Scientist: The target is a thioesterase domain-containing protein from Oceanospirillaceae.

Target sequence: MSVDIIVRGYHLDIYQHVNNGRYLEFLEESRWDFLGHHRLVEQFQERDLAIVVANININYRKPAVFGDVLRVSTSVAAIGNKSAKFSQEVWRLENGEPKDLVVDAVVTFCLLDDASQNAVVISGDVRAILESLLEIGE

Starting minibinder: DDDRDRLRNPNGIDVEPEEEEDDGDRVRFLFRVRVNGKTLRVRASAEKDKEKGYLSLSVNEPPLDAKKVPKNPAEQESVLVLVIKLILKILAQ

The two are predicted to dock like this:
């Protein structure tokens, strides 16, 4: 799953590059699109679970400039015992095709039980749901 | 005064550096975070690849003690985002 963002003037810093803090917003938008597309928030809420971001690792590799089209993708990359990971990438497009990797990130998340407020072991049907997305994340 | 190297939002999340260990190409941070009247400590690091010019930031999760984790998932992500933004601000100096 991905979203396309066209770089506008309000995205830029004084060096005419997309502000590095702005990429966090682009990544968040892509994660919400992925969660919505797969109805994951609804499925977690049905089980009294809330998704919580536990860690962000972000890599800034190349700048982007006014008018660039950025494709921001999200996929499930790993499923651990009490946490899982999204892999996210920001690619600059040329003629509609990915050309330059601008940013990549790994976002670690947990599922908190509403009653206990503790991270749960990812098991049963919740694990099966996430594993189905891992097999599809081509 | 190092107090200028802090960030807060109007809803009570406040982040400031507590420790910094510069190891040449890698800087390790300990941040003190105040949220909902509680104090968390968040470890993070920044690394610059001088050959390729890449900048990598890694934010370690705060302790998952249920009493200290914000109940609102958006607040938890806001903490991590504020830490990253503060690192970017510090590195821009």
């Amino acid at each position: 799953m991905s979203v396309d963002i066209i770089v506008r003037g309000y995205h830029l810093d004084i060096y005419q590059h997309v502000n590095n803090g702005r990429y966090l917003e682009f990544l968040e938008e892509s994660r919400w699109d992925f969660l919505g597309h797969h109805r994951l928030v609804e499925q977690f809420q049905e089980r009294d679970l809330a998704i919580v971001v536990a860690n962000i690792n972000i890599n800034y590799r190349k700048p982007a400039v006014f008018g660039d089209v950025l494709r921001v993708s999200t996929s499930v990359a790993a499923i651990g015992n009490k946490s899982a990971k999204f892999s996210q990438e920001v690619w600059r497009l040329e003629n509609g095709e990915p050309k330059d990797l601008v940013v990549d990130a790994v976002v670690t998340f947990c599922l908190l039980d509403d009653a206990s407020q503790n991270a749960v072991v990812i098991s049963g049907d919740v694990r099966a749901i996430l594993e189905s997305l891992l097999e599809i994340g081509e | 005064d190092d107090d200028r190297d802090r960030l807060r939002n109007p809803n009570g999340i406040d982040v400031e550096p507590e420790e910094e260990e510069d190891d040449g190409d890698r800087v390790r941070f300990l941040f003190r975070v105040r949220v909902n009247g509680k104090t968390l400590r968040v470890r993070a690091s920044a690394e610059k690849d001088k050959e390729k010019g890449y900048l990598s930031l890694s934010v370690n999760e705060p302790p998952l003690d249920a009493k200290k984790v914000p109940k609102n998932p958006a607040e938890q992500e806001s903490v991590l985002v504020l830490v990253i933004k503060l690192i970017l601000k510090i590195l821009a100096q």

Every structure and binding outcome we discuss is computed, not measured.

What happens with isoleucines in place of the binder's Pro73 and Glu77, and arginine in place of Lys85?

Colleague: Predicted binding is weaker, so the starting design remains the incumbent, the base for further mutations. On the binder's helix, Arg85 gains a salt bridge to target Glu25, but position 77 loses its bridge to target Arg31, and position 73 leaves target Val52. Those losses may outweigh the gain.

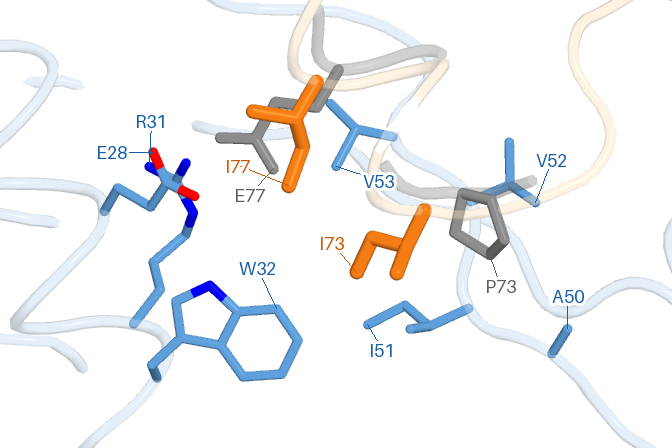
Isoleucines in place of Glu77 and Pro73, near target Glu28, Arg31 and Val52, with old side chains gray, new ones orange and target residues blue. In every panel, a dashed line is a polar contact in that particular model; the text counts only contacts that most of the models share.

Scientist: And glutamine in place of Leu57, lysine in place of Glu61 and isoleucine in place of Leu88?

Colleague: That is a far poorer predicted binder. Leu57, on the binder's contacting strand, pairs backbones with target Ile58, and Glu61 does so with target Ala54. Both pairings disappear, suggesting that the strands come apart.

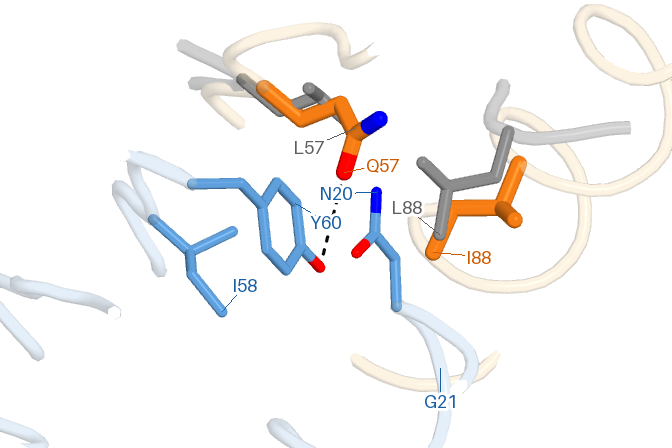
Glutamine in place of Leu57 and isoleucine in place of Leu88, near target Asn20, Ile58 and Tyr60.

Scientist: Valines in place of Asn60 and Glu77, with isoleucine in place of Ala66?

Colleague: This scores far below the incumbent. Ile66, in the binder's loop, adds contact with target Leu112, but the salt bridge to target Arg31 goes again, as does Glu61's packing against target Ala54.

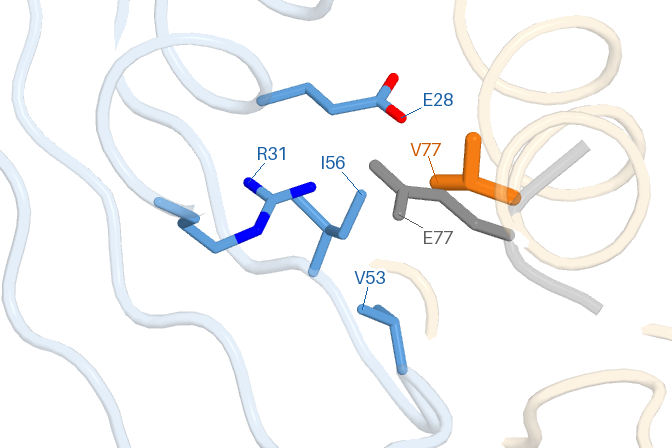
Valine in place of Glu77, near target Glu28, Arg31 and Val53.

Scientist: What about tryptophan in place of Pro62, tyrosine in place of Ala66 and leucine in place of Val69?

Colleague: The variant is predicted to bind more weakly. Trp62 reaches target Cys110, and Tyr66 trades target Gln117 for Leu112 and Ala119. The added loop contacts leave the decline unexplained.

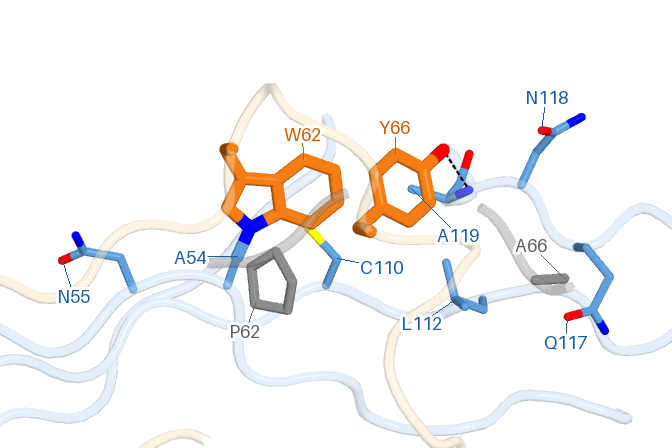
Tyrosine in place of Ala66 and tryptophan in place of Pro62, near target Cys110 and Leu112, with the old binder overlaid on the new pose.

Scientist: Proline in place of Ala66, valine in place of Glu77 and leucine in place of Lys85?

Colleague: Together they are predicted to be harmful. Leu85 settles against target Gly21 and Leu24, but Pro66 lets go of target Gln117, and uncharged Val77 cannot form the bridge to target Arg31.

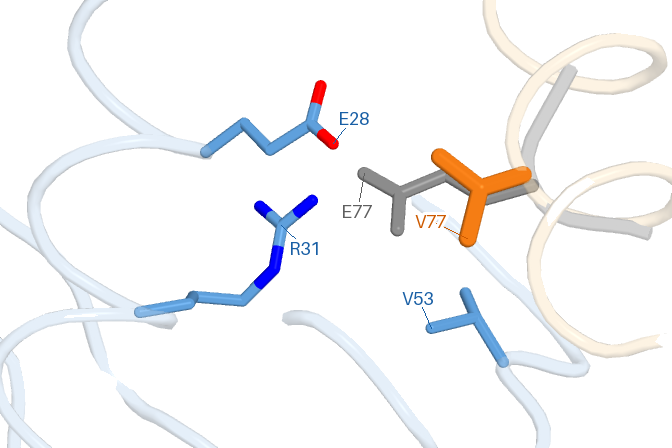
Valine in place of Glu77, beside target Glu28, Arg31 and Val53.

Scientist: Tyrosine in place of Leu57, histidine in place of Val59 and asparagine in place of Leu80?

Colleague: Predicted binding is far weaker, and the binder has no reliable placement. Leu80 normally rests on target Val53 and Ile56, a greasy patch that asparagine probably suits poorly, though the bulkier strand residues could also be responsible.

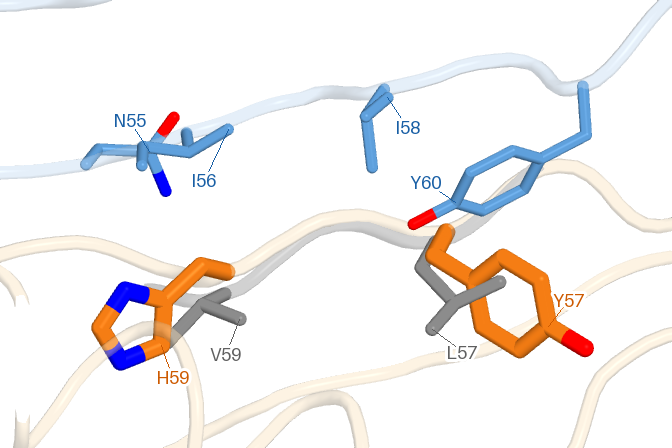
Tyrosine in place of Leu57 and histidine in place of Val59, near target Ile56, Ile58 and Tyr60.

Scientist: How about tyrosine in place of Val59, asparagine in place of Glu61 and glutamate in place of Lys85?

Colleague: It scores far below the incumbent. Val59 and Glu61 ordinarily bond to the backbone of target Ile56 and Ala54. That pairing may be disturbed, but the modelled complex is too uncertain to tell.

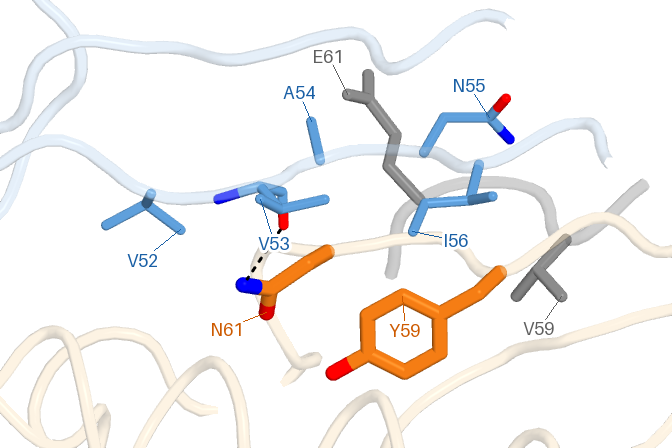
Tyrosine in place of Val59 and asparagine in place of Glu61, near target Ala54 and Ile56.

Scientist: Isoleucines in place of Leu57 and Leu80, with valine in place of Gln76?

Colleague: This is a better predicted binder, and all three mutations carry forward. Ile80 lies against target Ala54, Asn55 and Ile56, where leucine met Val53 and Ile56, and Val76 gives target Val52 a nonpolar partner. Better hydrophobic fit may offset the backbone bonds lost by binder Val59 and Glu61.

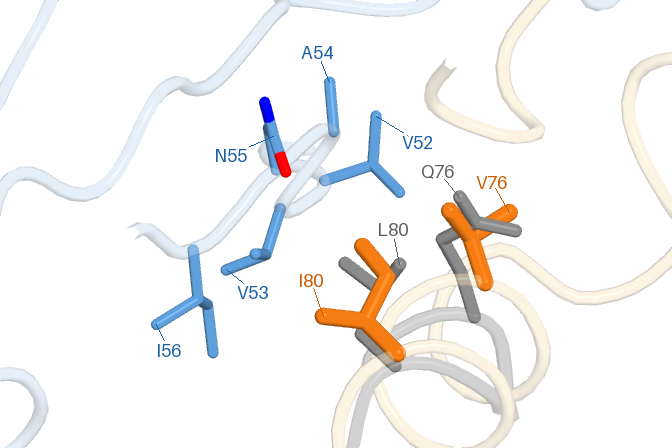
Isoleucine in place of Leu80 and valine in place of Gln76, along target Val52 through Ile56.

Scientist: Glutamate in place of Tyr54, asparagine in place of Ser56 and valine in place of Pro63?

Colleague: Predicted binding is stronger, making this the incumbent. Glu54 keeps tyrosine's contact with target Arg61 and adds a salt bridge. Serine bonded only to target Asn59, whereas asparagine also reaches target Asn57 and the Ile58 backbone. Binder Ser58 and Asn60 now bond to target Asn55, and Val59 regains its pairing. This polar network plausibly explains the gain, though no mutation is tested alone.

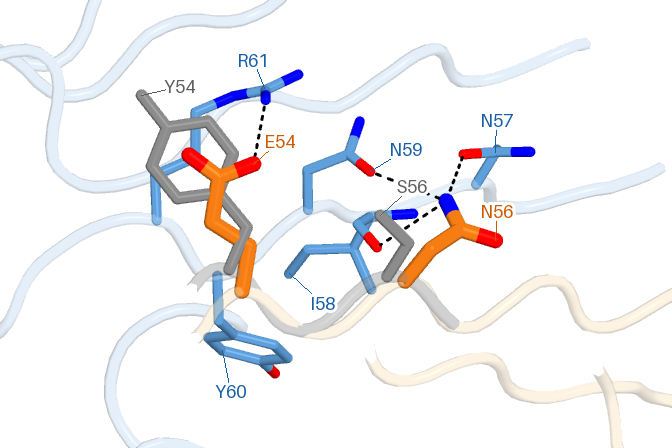
Asparagine in place of Ser56 and glutamate in place of Tyr54, near target Asn57, Asn59 and Arg61.

Scientist: Phenylalanine in place of Lys48, serine in place of Asn60 and isoleucine in place of Val81?

Colleague: That scores below the new incumbent. Ile81 still touches target Leu24, but binder positions 58 and 60 lose their hydrogen bonds to target Asn55, which may be the cost.

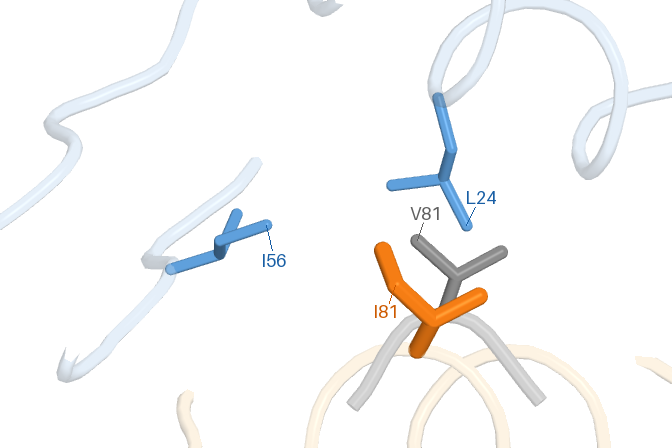
Isoleucine in place of Val81, near target Leu24 and Ile56.

Scientist: And glycine in place of Glu61, arginine in place of Lys71 and valine in place of Ile80?

Colleague: Weaker binding is predicted. Gly61 keeps only its backbone bond to target Ala54, and the smaller Val80 loses target Val53. Arg71 gives up lysine's packing against target Leu112 and its bond to Gln117.

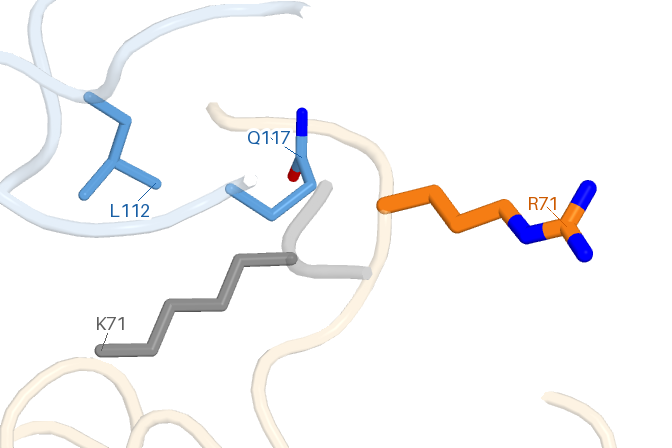
Arginine in place of Lys71, near target Leu112 and Gln117.

Scientist: Serine in place of Asn56, with leucines in place of Glu61 and Pro70?

Colleague: The set is predicted to be harmless but no better, so the incumbent stays. Ser56 bonds only to target Asn59, Leu70 leaves target Gln117, and Leu61 preserves the backbone pairing. New contacts, such as binder Val63 with target Cys110, may compensate.

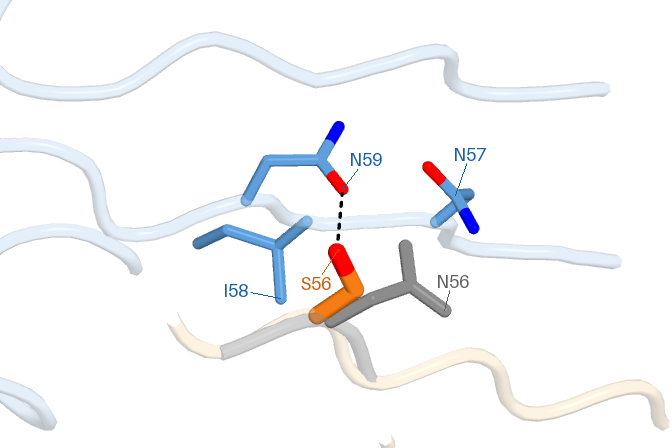
Serine in place of Asn56, near target Asn57, Ile58 and Asn59.

Scientist: Phenylalanine in place of Leu55, with prolines in place of Ser58 and Lys68?

Colleague: It is a far poorer predicted binder, with no trustworthy docking. The original residues bond to target Tyr60, Asn55 and Asn118, respectively. Proline lacks a backbone amide hydrogen and may distort the strand at position 58.

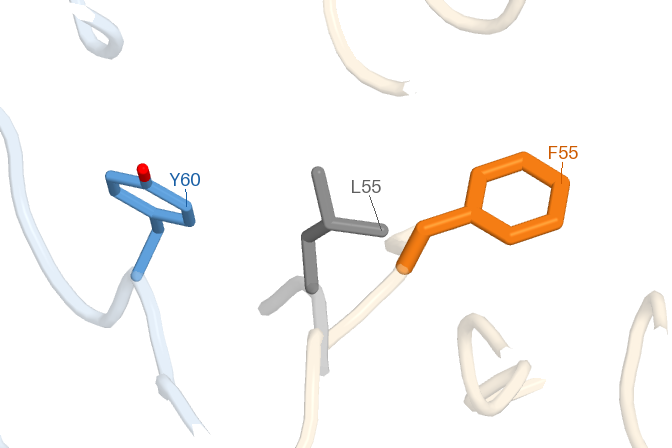
Phenylalanine in place of Leu55, near target Tyr60, with the variant overlaid on the earlier pose.

Scientist: What of glutamate in place of Pro73, tyrosine in place of Ile84 and methionine in place of Leu88?

Colleague: Predicted binding is much weaker, and the binder shifts. Glu73 bridges to target Arg31 but approaches the like-charged Glu28. Tyr84 abandons target Leu24 and Ile56 for Asn20 and Tyr60, which binder Met88 no longer touches. Perhaps the ring is too large for isoleucine's niche.

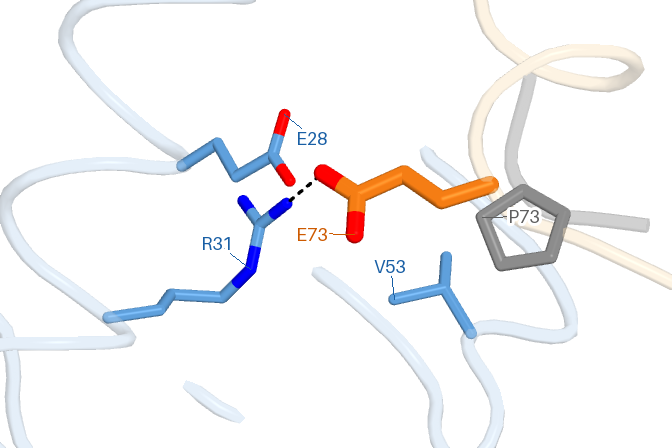
Glutamate in place of Pro73, near target Glu28 and Arg31, with the old binder overlaid on the new pose.

Scientist: Asparagine in place of Glu61, proline in place of Val81 and arginine in place of Leu88?

Colleague: These are predicted to be very harmful. Asn61 keeps its pairing, but Arg88 loses target Tyr60, and the loop's bonds to target Gln117 and Asn118 vanish. Pro81 still meets target Leu24 yet may strain the helix.

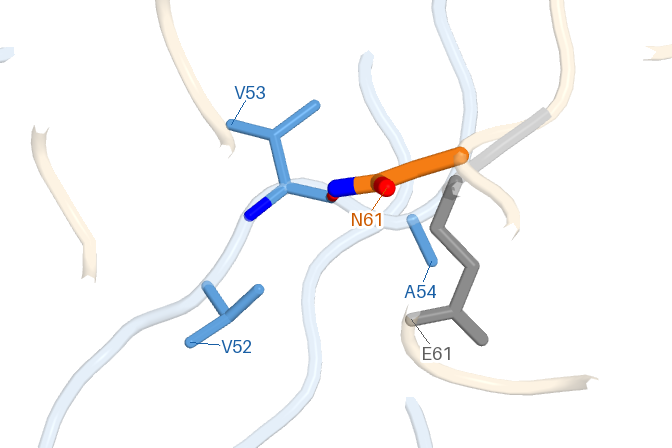
Asparagine in place of Glu61, near target Val52, Val53 and Ala54.

Scientist: Lysine in place of Leu55, with methionines in place of Asn56 and Ile84?

Colleague: The variant scores far below the incumbent, and its position on the target is uncertain. Methionine cannot reproduce asparagine's side-chain hydrogen bonds, and lysine may suit target Tyr60 less well than leucine does.

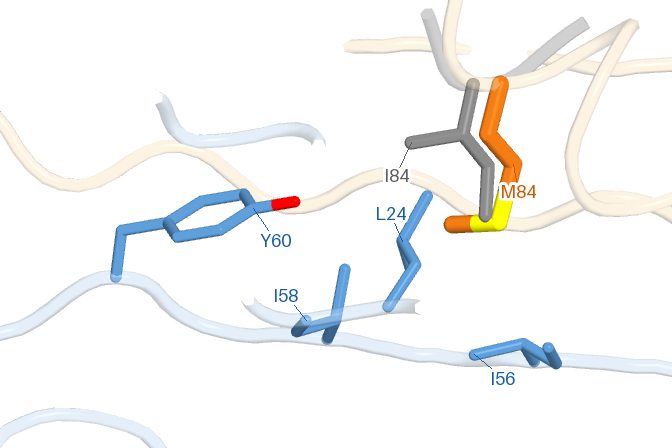
Methionine in place of Ile84, near target Leu24 and Ile56.

Scientist: Threonine in place of Asn56, glutamate in place of Lys71 and asparagine in place of Leu88?

Colleague: It is predicted to bind more weakly. Asn88 adds hydrogen bonds to target Asn20 and Tyr60, but Thr56 retains only target Asn59, Glu71 loses target Leu112, and binder Glu61 loses its pairing. The new bonds apparently fall short of compensating.

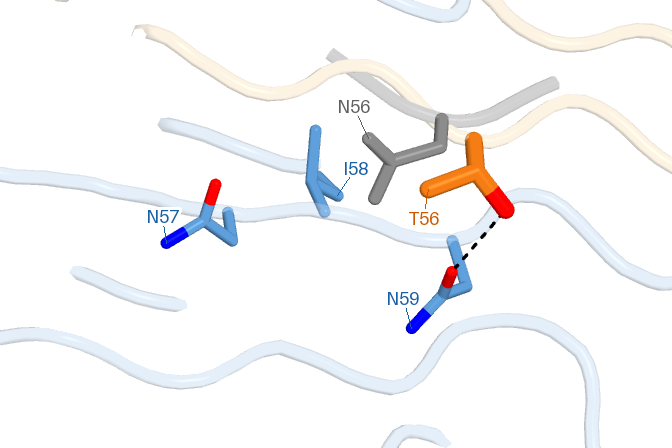
Threonine in place of Asn56, near target Asn57, Ile58 and Asn59.

Scientist: Which design comes out best?

Colleague: The incumbent, whose mutations give it Glu54, Asn56, Ile57, Val63, Val76 and Ile80. It is a far better predicted binder than the start, with a confidently modelled interface.

Its sequence: DDDRDRLRNPNGIDVEPEEEEDDGDRVRFLFRVRVNGKTLRVRASAEKDKEKGELNISVNEPVLDAKKVPKNPAEVESVIVLVIKLILKILAQ

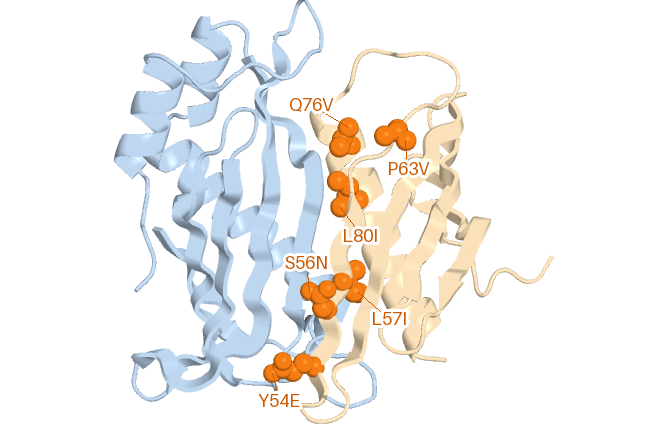
The final complex, with the target pale blue, the binder pale orange and side chains that differ from the start as orange spheres.

Scientist: So what does this target want from a binder?

Colleague: The predictions favor backbone pairing from binder positions 55, 57, 59 and 61 to target Tyr60, Ile58, Ile56 and Ala54. Aliphatic side chains suit the first three, while 61 tolerates glutamate or leucine. The alternating positions favor polar groups: an acid at 54 for target Arg61, and small hydrogen-bonding residues at 56, 58 and 60 for the target's asparagines.

On the helix, they favor aliphatic residues at 76, 80, 81, 84 and 88, covering target Val52, Val53, Ile56, Leu24 and Tyr60. Binder Glu77 seems worth keeping for target Arg31, and the loop's Lys71 for target Leu112 and Gln117.

They disfavor prolines within the strand or mid-helix, rings at 55, 57, 59 or 84, and bulky aromatics in the loop. Since the mutations come in groups, each preference remains an inference.